# Antibody Fv mutants against GrlR

The target was the T3SS negative regulator GrlR.

Target sequence: MTIRNGLYHIRIEMLDAVQGGNQGVMVLRDGTMRGGDSFFFAYGSYTSADGKWKGELTNEEHSPSFDERPVWGRKVVTIGFSGTYTDDTAYGEGIALAGKQSIRFKGNLRLLVPD

Starting Fv, numbered sequentially along each chain: VH: EVQLVESGGGLVQPGGSLRLSCAASGFTFLISYDNWVRQAPGKGLEWVGEIASKEDSYTTHYAESVKGRFTISRDDSKNSLYLQMNSLKTEDTAVYYCARDGIIIDLSTDTEILFMPWGQGTTVTVSS VL: DIVMTQTPLSLSVTPGQPASISCKSSQSLTESNGKSYLNWVLQKPGQSPQRLIYEGSNRASGVPDRFSGSGSGTDFTLKISRVEAEDVGVYYCMQMKEGDTFGQGTKLEIK

Co-folded model of the target and the binder:
Amino acid sequence: MTIRNGLYHIRIEMLDAVQGGNQGVMVLRDGTMRGGDSFFFAYGSYTSADGKWKGELTNEEHSPSFDERPVWGRKVVTIGFSGTYTDDTAYGEGIALAGKQSIRFKGNLRLLVPD
Amino acid sequence: EVQLVESGGGLVQPGGSLRLSCAASGFTFLISYDNWVRQAPGKGLEWVGEIASKEDSYTTHYAESVKGRFTISRDDSKNSLYLQMNSLKTEDTAVYYCARDGIIIDLSTDTEILFMPWGQGTTVTVSS
Amino acid sequence: DIVMTQTPLSLSVTPGQPASISCKSSQSLTESNGKSYLNWVLQKPGQSPQRLIYEGSNRASGVPDRFSGSGSGTDFTLKISRVEAEDVGVYYCMQMKEGDTFGQGTKLEIK
């Protein structure tokens, strides 16, 4: 059993500090991830089996933020994650590099529209 | 397993040129900042320079002692890092190490930053 | 340029006893989020350097928990709770905030 294809809501929270987080949408389809929010788009890949998944995601700026820095503080961020999933949810924890600093995070996905 | 292998060292006269290579194998990092570090005989570690990840546009920075003479480049399709050394001086005599700061994904454990296994180094001797 | 100063430059330690190495930087290395651009590196005799601690206090993969890093701002400390024979070598602190710079190194020997 693999993670279901569809459109997901995604919420990301930083583990190293209380403040900081982001929400958006993500399409999961056959091992690919595509999504974004108001300022960033994301693309990546994943594998899933037996309720566990892992993957990578690149988050890039598509529209400049005029007043505040993005959640990651960078225009391009590479994110590695692993976690678990159910029929309609997914959970991930992992790490990103913002320049030379590591950032630990958790992410929660909720299926909105199944394929 | 992750391996870093430096090569290209040798004996060269002052004013000469040499190109060092660092090949990574056994693993593909999601992202890395790559560094060259050297160690003169009987001395401590000295940073030479860095090349940033693709996400930071491969920008380079160099120690003042080598600026204008050394150039760092990388080829991610070959998992390789290079150091072009021109106008070599006797003070450039050292063992040169490559170092890579990267992220690995491991589903059996937490994702972690892998701060480099350093390679064995390659020896550059600048002598007349 | 950020200057890194280590003390002491050498240590002779009886096996099983603790050791402590201090590193001072000429500028603050700590961001507002509490993370520091400070690493600790060990070079054992005849070996390549290896990273022990990153971001001031995080152990690199495979580093025993007897090694710990602490400090912030301009003052950082590496502690070894119980020195073992395999811990001999030269310990360096290194900043990564603006370029990179190493301290002078601290040679640790077994007494």
């Amino acid at each position: 059993m693999t993670i279901r294809n569809g459109l997901y809501h995604i919420r990301i929270e930083m583990l190293d500090a209380v403040q900081g987080g982001n929400q958006g949408v993500m399409v999961l389809r056959d091992g690919t991830m595509r999504g974004g929010d108001s300022f960033f788009f994301a693309y990546g890949s994943y594998t899933s089996a037996d309720g566990k998944w892992k993957g990578e995601l690149t988050n890039e700026e598509h529209s400049p933020s005029f007043d505040e820095r993005p959640v990651w503080g960078r225009k391009v961020v590479t994110i590695g994650f692993s976690g678990t999933y159910t029929d309609d949810t997914a959970y991930g924890e992992g790490i990103a590099l913002a320049g030379k600093q590591s950032i630990r995070f958790k992410g929660n996905l909720r299926l909105l529209v199944p394929d | 397993e992750v391996q870093l292998v430096e090569s290209g060292g040798g004996l060269v006269q002052p004013g000469g040129s040499l190109r060092l290579s660092c090949a990574a194998s056994g693993f593909t990092f999601l992202i890395s900042y790559d560094n060259w570090v050297r160690q003169a005989p009987g001395k401590g570690l000295e940073w030479v320079g860095e090349i940033a990840s693709k996400e930071d546009s491969y920008t380079t920075h160099y120690a003042e002692s080598v600026k204008g003479r050394f150039t760092i480049s990388r080829d991610d399709s070959k998992n390789s890092l290079y150091l072009q050394m021109n106008s070599l001086k006797t003070e450039d005599t050292a063992v040169y190490y490559c170092a890579r700061d990267g992220i690995i994904i491991d589903l059996s454990t937490d994702t972690e930053i892998l701060f480099m296994p350093w390679g064995q180094g390659t020896t550059v001797t600048v002598s007349s | 340029d950020i200057v890194m100063t280590q003390t002491p430059l050498s240590l002779s330690v009886t096996p099983g006893q603790p050791a402590s190495i201090s590193c001072k930087s000429s500028q603050s290395l700590t961001e507002s989020n509490g993370k520091s651009y400070l690493n600790w590196v060990l070079q054992k005799p005849g070996q390549s350097p290896q990273r022990l601690i990153y971001e001031g206090s995080n152990r690199a993969s495979g580093v025993p928990d007897r090694f710990s890093g602490s400090g912030s701002g301009t003052d950082f400390t590496l502690k070894i709770s119980r020195v073992e024979a395999e811990d001999v070598g030269v310990y360096y602190c290194m900043q990564m905030k603006e370029g990179d710079t190493f301290g002078q190194g601290t040679k640790l020997e077994i007494k």

All structures and outcomes were predicted by computation, and none was measured experimentally.

## 1. Heavy I105E

Heavy I105, which lay against target K54 and G80 from CDR-H3, became glutamate. The mutant ranked level with the starting design, which remained the reference. E105 touched only K54 and formed no salt bridge, so a nearby opposite charge was apparently not enough.

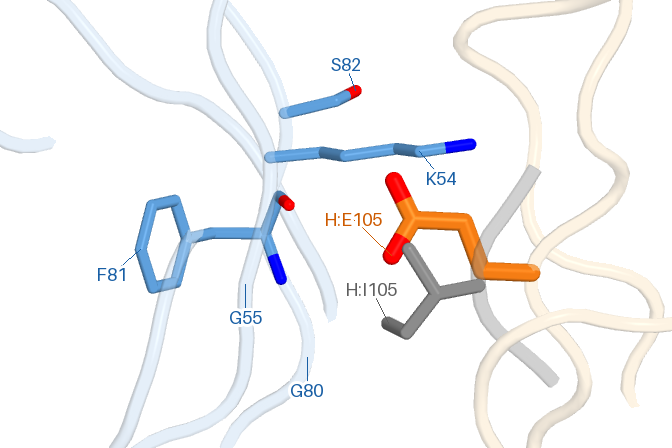
Heavy I105E near target K54 and G80, with the old side chain gray, the new one orange and target residues blue. These views use one predicted model apiece and draw its polar contacts as dashes; the text goes by what most predictions agree on, which may be fewer bonds.

## 2. Heavy Y33H and D56Q

Heavy Y33 in CDR-H1 had rested on target G99 and K100, while heavy D56 in CDR-H2 formed a salt bridge with target R74. Replacing both left the ranking about the same. H33 retained K100 and Q56 only grazed G99, suggesting that the salt bridge was dispensable.

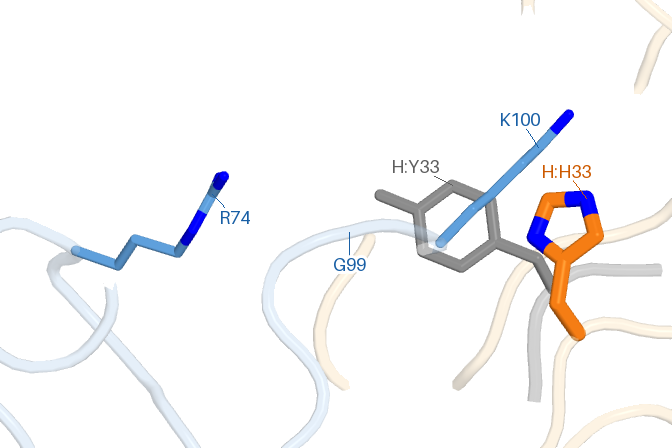
Heavy Y33H with target R74, G99 and K100.

## 3. Heavy L30N and L107F

Heavy L30 in CDR-H1 had no persistent contact, and heavy L107 in CDR-H3 only brushed target K54. This mutant ranked alongside the reference. N30 stayed unengaged, whereas F107 packed against target K54 and G55 and made a backbone hydrogen bond to K54. The added contacts brought no evident benefit.

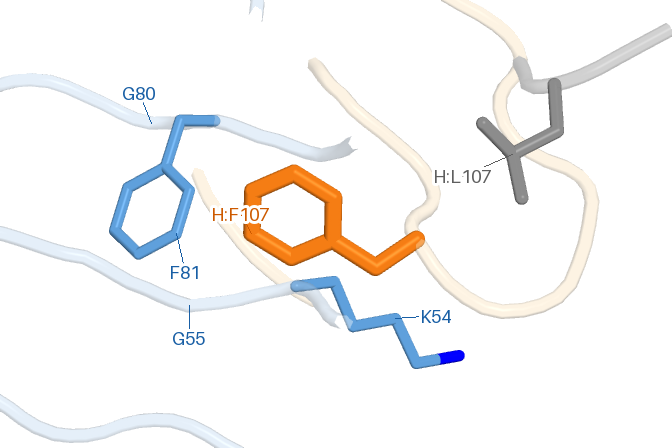
Heavy L107F near target K54 and G55, with the old binder superimposed on the new pose.

## 4. Heavy I31D and light K35R

Heavy I31 in CDR-H1 had touched target T78 and L97. Light K35 in CDR-L1 had a salt bridge to target D16 and a hydrogen bond to the backbone of target S102. The ranking hardly moved. D31 largely withdrew, while R35 traded D16 for target Q101 and kept the hydrogen bond. Neither lost interaction appeared essential.

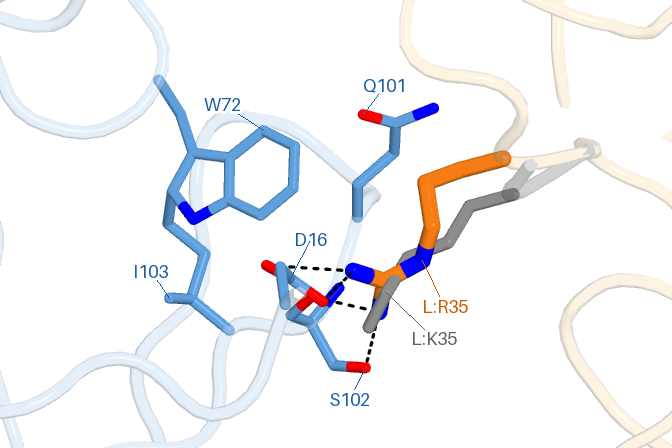
Light K35R with target D16, Q101 and S102.

## 5. Heavy Y33N and light K35T

Shorter polar residues replaced heavy Y33, beside target G99 and K100, and light K35, bonded to target D16 and S102. The pair ranked worse. N33 kept only K100, T35 touched only target Q101, and the pose shifted. Losing the S102 hydrogen bond, which arginine had preserved, may have mattered, but neither mutation was tested alone.

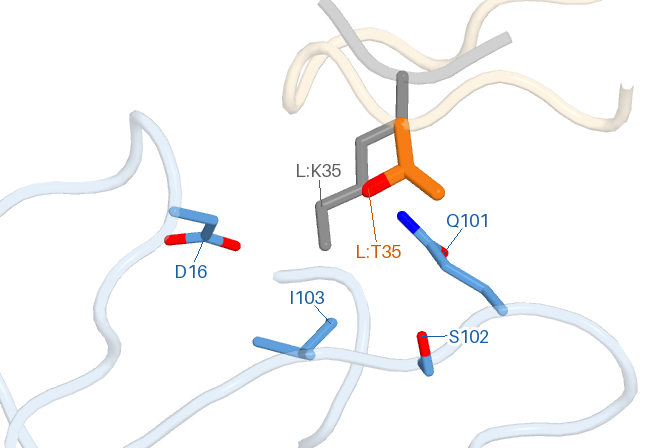
Light K35T with target D16, Q101 and S102.

## 6. Heavy L107W

Tryptophan replaced heavy L107, which had scarcely reached target K54. No clear change in rank followed. W107 spread across target T47, S48 and K52 through K54, but heavy D110 came close to the like-charged target E93. Repulsion and small packing losses elsewhere may have offset the larger contact.

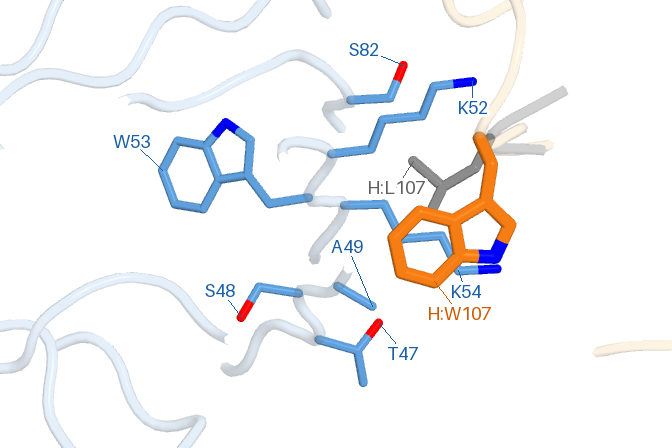
Heavy L107W with target T47, S48, K52, W53 and K54.

## 7. Heavy I105Y and L107E

Heavy I105 had contacted target K54 and G80, with heavy L107 at the fringe of K54. The double mutant ranked better and became the reference. Y105 lay against K54 and target S82, while E107 remained peripheral. Elsewhere in CDR-H3, heavy D110 gained a salt bridge to target K52 and heavy E112 reached G80. An aromatic ring and an added acid plausibly suited these lysine-bearing strands, although their contributions were not separated.

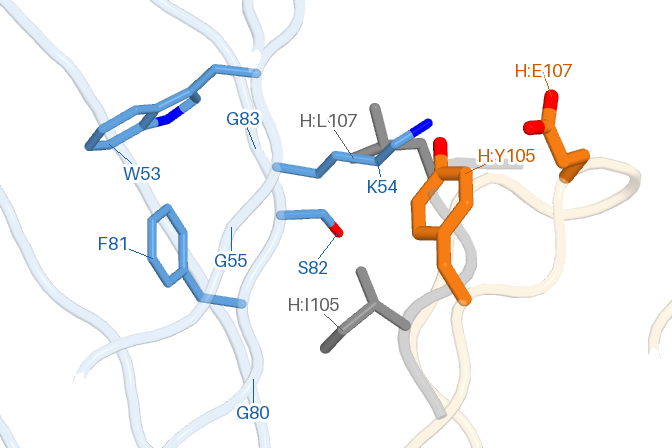
Heavy I105Y and L107E with target K54, G80 and S82.

## 8. Heavy Y105V and light Y37L

Two tyrosines became aliphatic: heavy Y105, against target K54 and S82, and light Y37 in CDR-L1, against target K100 and Q101. The result ranked worse than the reference. V105 touched K54 and target G80, L37 lost Q101, and heavy D110 lost its bridge to target K52. Either ring may have provided packing that a smaller side chain could not.

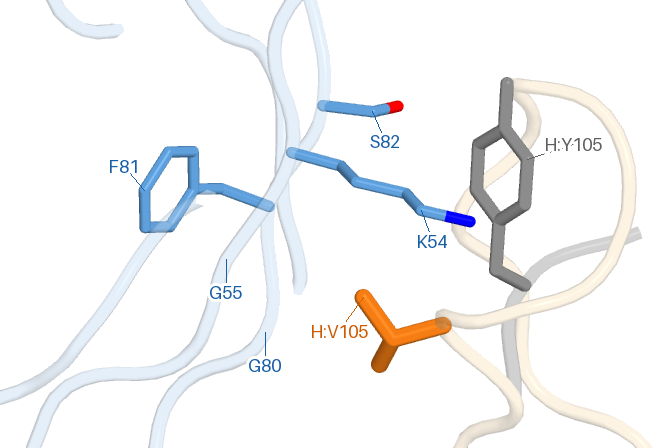
Heavy Y105V with target K54, G80 and S82.

## 9. Heavy I31V and light M96T

Heavy I31 had no lasting contact in this reference, and light M96 in CDR-L3 hydrogen-bonded to target K100 through its backbone. The mutant ranked better, and both mutations were carried forward. V31 remained unengaged and T96 kept the same bond, so the contacts did not explain the gain.

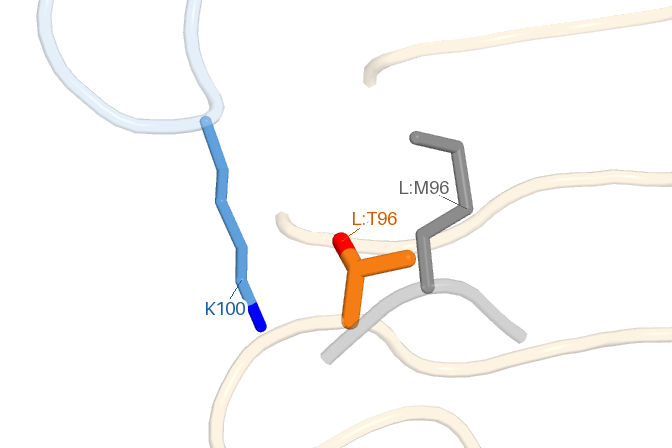
Light M96T beside target K100.

## 10. Heavy I103F and light N33L

Heavy I103 in CDR-H3 had sat on the hydrophobic target residues I95 and L97, and light N33 in CDR-L1 hydrogen-bonded to target Q101. This combination ranked far worse. F103 touched the same residues, while L33 gave up the hydrogen bond and met target V18. Heavy E112 and L114 also lost packing. The bulkier ring may have displaced CDR-H3, or the polar bond may have been important; the causes could not be distinguished.

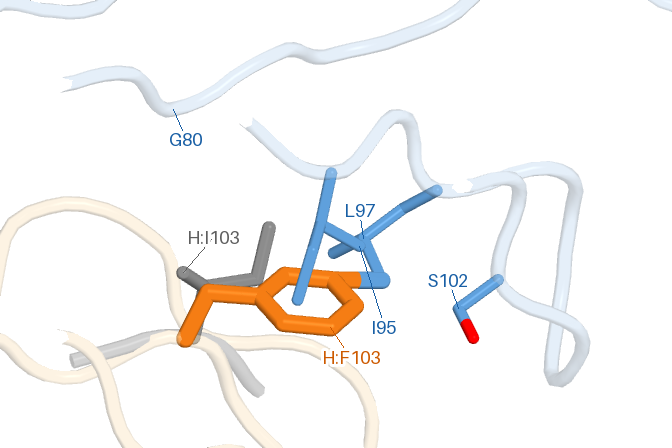
Heavy I103F with target I95 and L97.

## 11. Heavy E112R

Heavy E112 had contacted target G80, F81, S82 and I95, hydrogen-bonding to both the backbone and side chain of S82. Reversing its charge gave a mutant that ranked worse. R112 merely skimmed I95, and heavy D110 lost its bonds to target K52 and S82. Arginine probably could not replace glutamate as a hydrogen-bond acceptor and offered little packing in return.

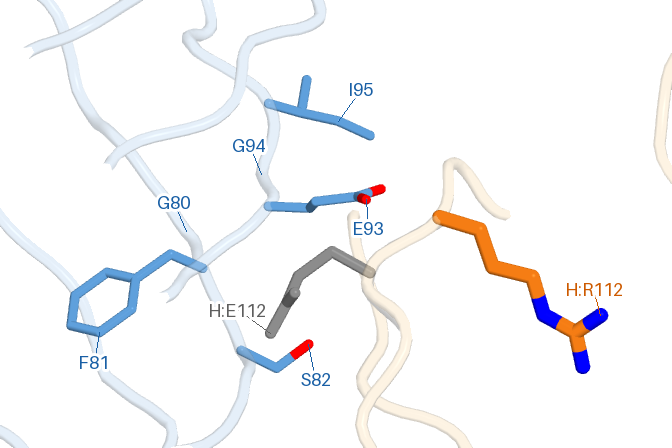
Heavy E112R with target G80, F81, S82 and I95.

## 12. Heavy E112W

The same heavy E112, lying along target G80 through S82 and touching I95, became tryptophan. This mutant ranked far better and became the reference. W112 covered target E56, G80 and F81 and hydrogen-bonded to the F81 backbone, while heavy E107 gained a salt bridge to target K54. Because glycine has no side chain, G80 likely left room for the broad indole to lie against the strand.

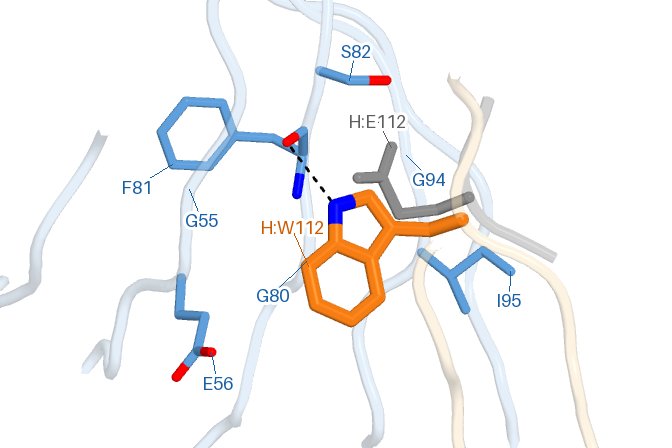
Heavy E112W with target E56, G80 and F81.

## 13. Heavy Y33A

Heavy Y33, against target G99 and K100, was trimmed to alanine. The rank was essentially unchanged, and tyrosine was retained. A33 made no stable contact, and hydrogen bonds from heavy S32 to target G99 and from heavy E55 to target T78 disappeared. These interactions apparently contributed little here.

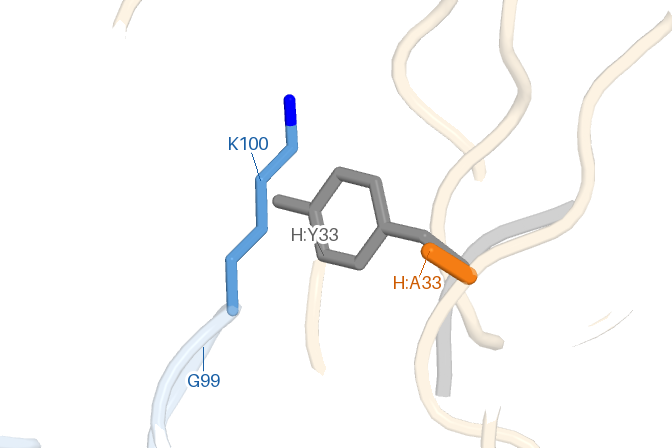
Heavy Y33A with target G99 and K100.

## 14. Light K97D

Light K97 in CDR-L3, in marginal contact with target K100, became aspartate. Mutant and reference ranked about equally, so lysine stayed. D97 was just as peripheral, probably too distant to profit from the opposite charge.

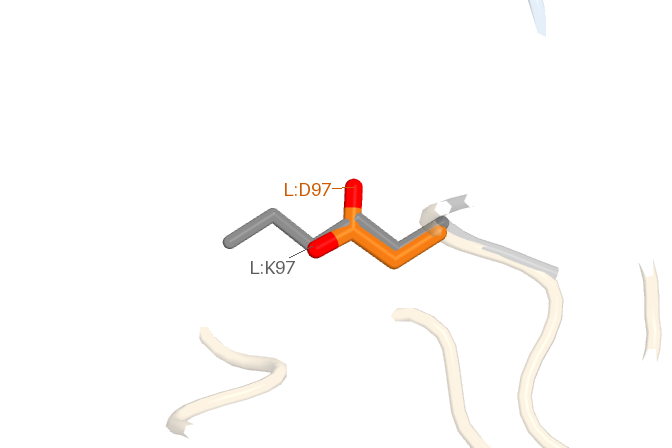
Light K97D, with no target residue near enough to be drawn.

## 15. Heavy Y105F

This mutation removed the hydroxyl of heavy Y105, which lay against target K54 and S82. It made no appreciable difference in rank and was not kept. F105 preserved both contacts, suggesting that the ring supplied the packing without needing the hydroxyl.

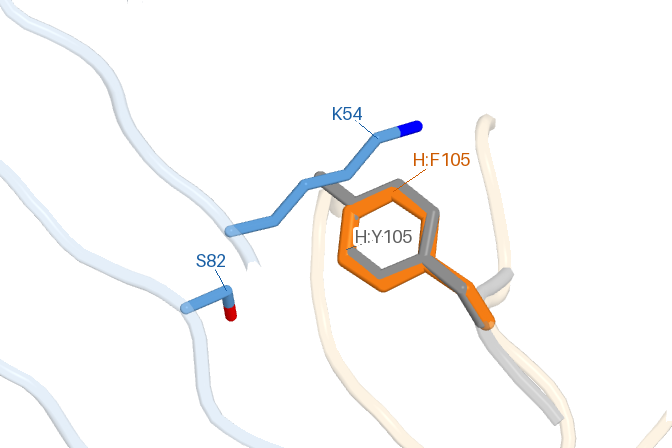
Heavy Y105F with target K54 and S82.

## Overall best design

The best design carried heavy I31V, I105Y, L107E and E112W with light M96T. It ranked far better than the start, and its interface was predicted with confidence.

Final sequence: VH: EVQLVESGGGLVQPGGSLRLSCAASGFTFLVSYDNWVRQAPGKGLEWVGEIASKEDSYTTHYAESVKGRFTISRDDSKNSLYLQMNSLKTEDTAVYYCARDGIIYDESTDTWILFMPWGQGTTVTVSS VL: DIVMTQTPLSLSVTPGQPASISCKSSQSLTESNGKSYLNWVLQKPGQSPQRLIYEGSNRASGVPDRFSGSGSGTDFTLKISRVEAEDVGVYYCMQTKEGDTFGQGTKLEIK

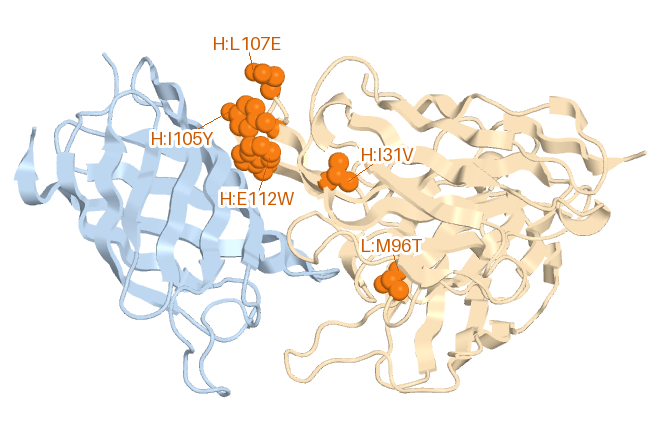
The final complex, with the target pale blue, the binder pale orange and side chains that differ from the start as orange spheres.

## What the predictions favored

The predictions favored aromatic CDR-H3 residues against the target strands: most clearly tryptophan at heavy 112, over target G80 and F81, and probably tyrosine or phenylalanine at heavy 105, beside target K54 and S82. Acids at heavy 107 and 110 paired with target K54 and K52, and aliphatic heavy I103 covered target I95 and L97. Heavy E50 and light D100 formed salt bridges with target K100, light Y37 packed beside it, and polar light N33, K35 and E55 hydrogen-bonded to target Q101 or S102.

Extra bulk at heavy 107 brought no predicted gain, and arginine at heavy 112 was disfavored. Three further changes were disfavored as pairs: heavy I103F with light N33L most strongly, heavy Y105V with light Y37L, and heavy Y33N with light K35T.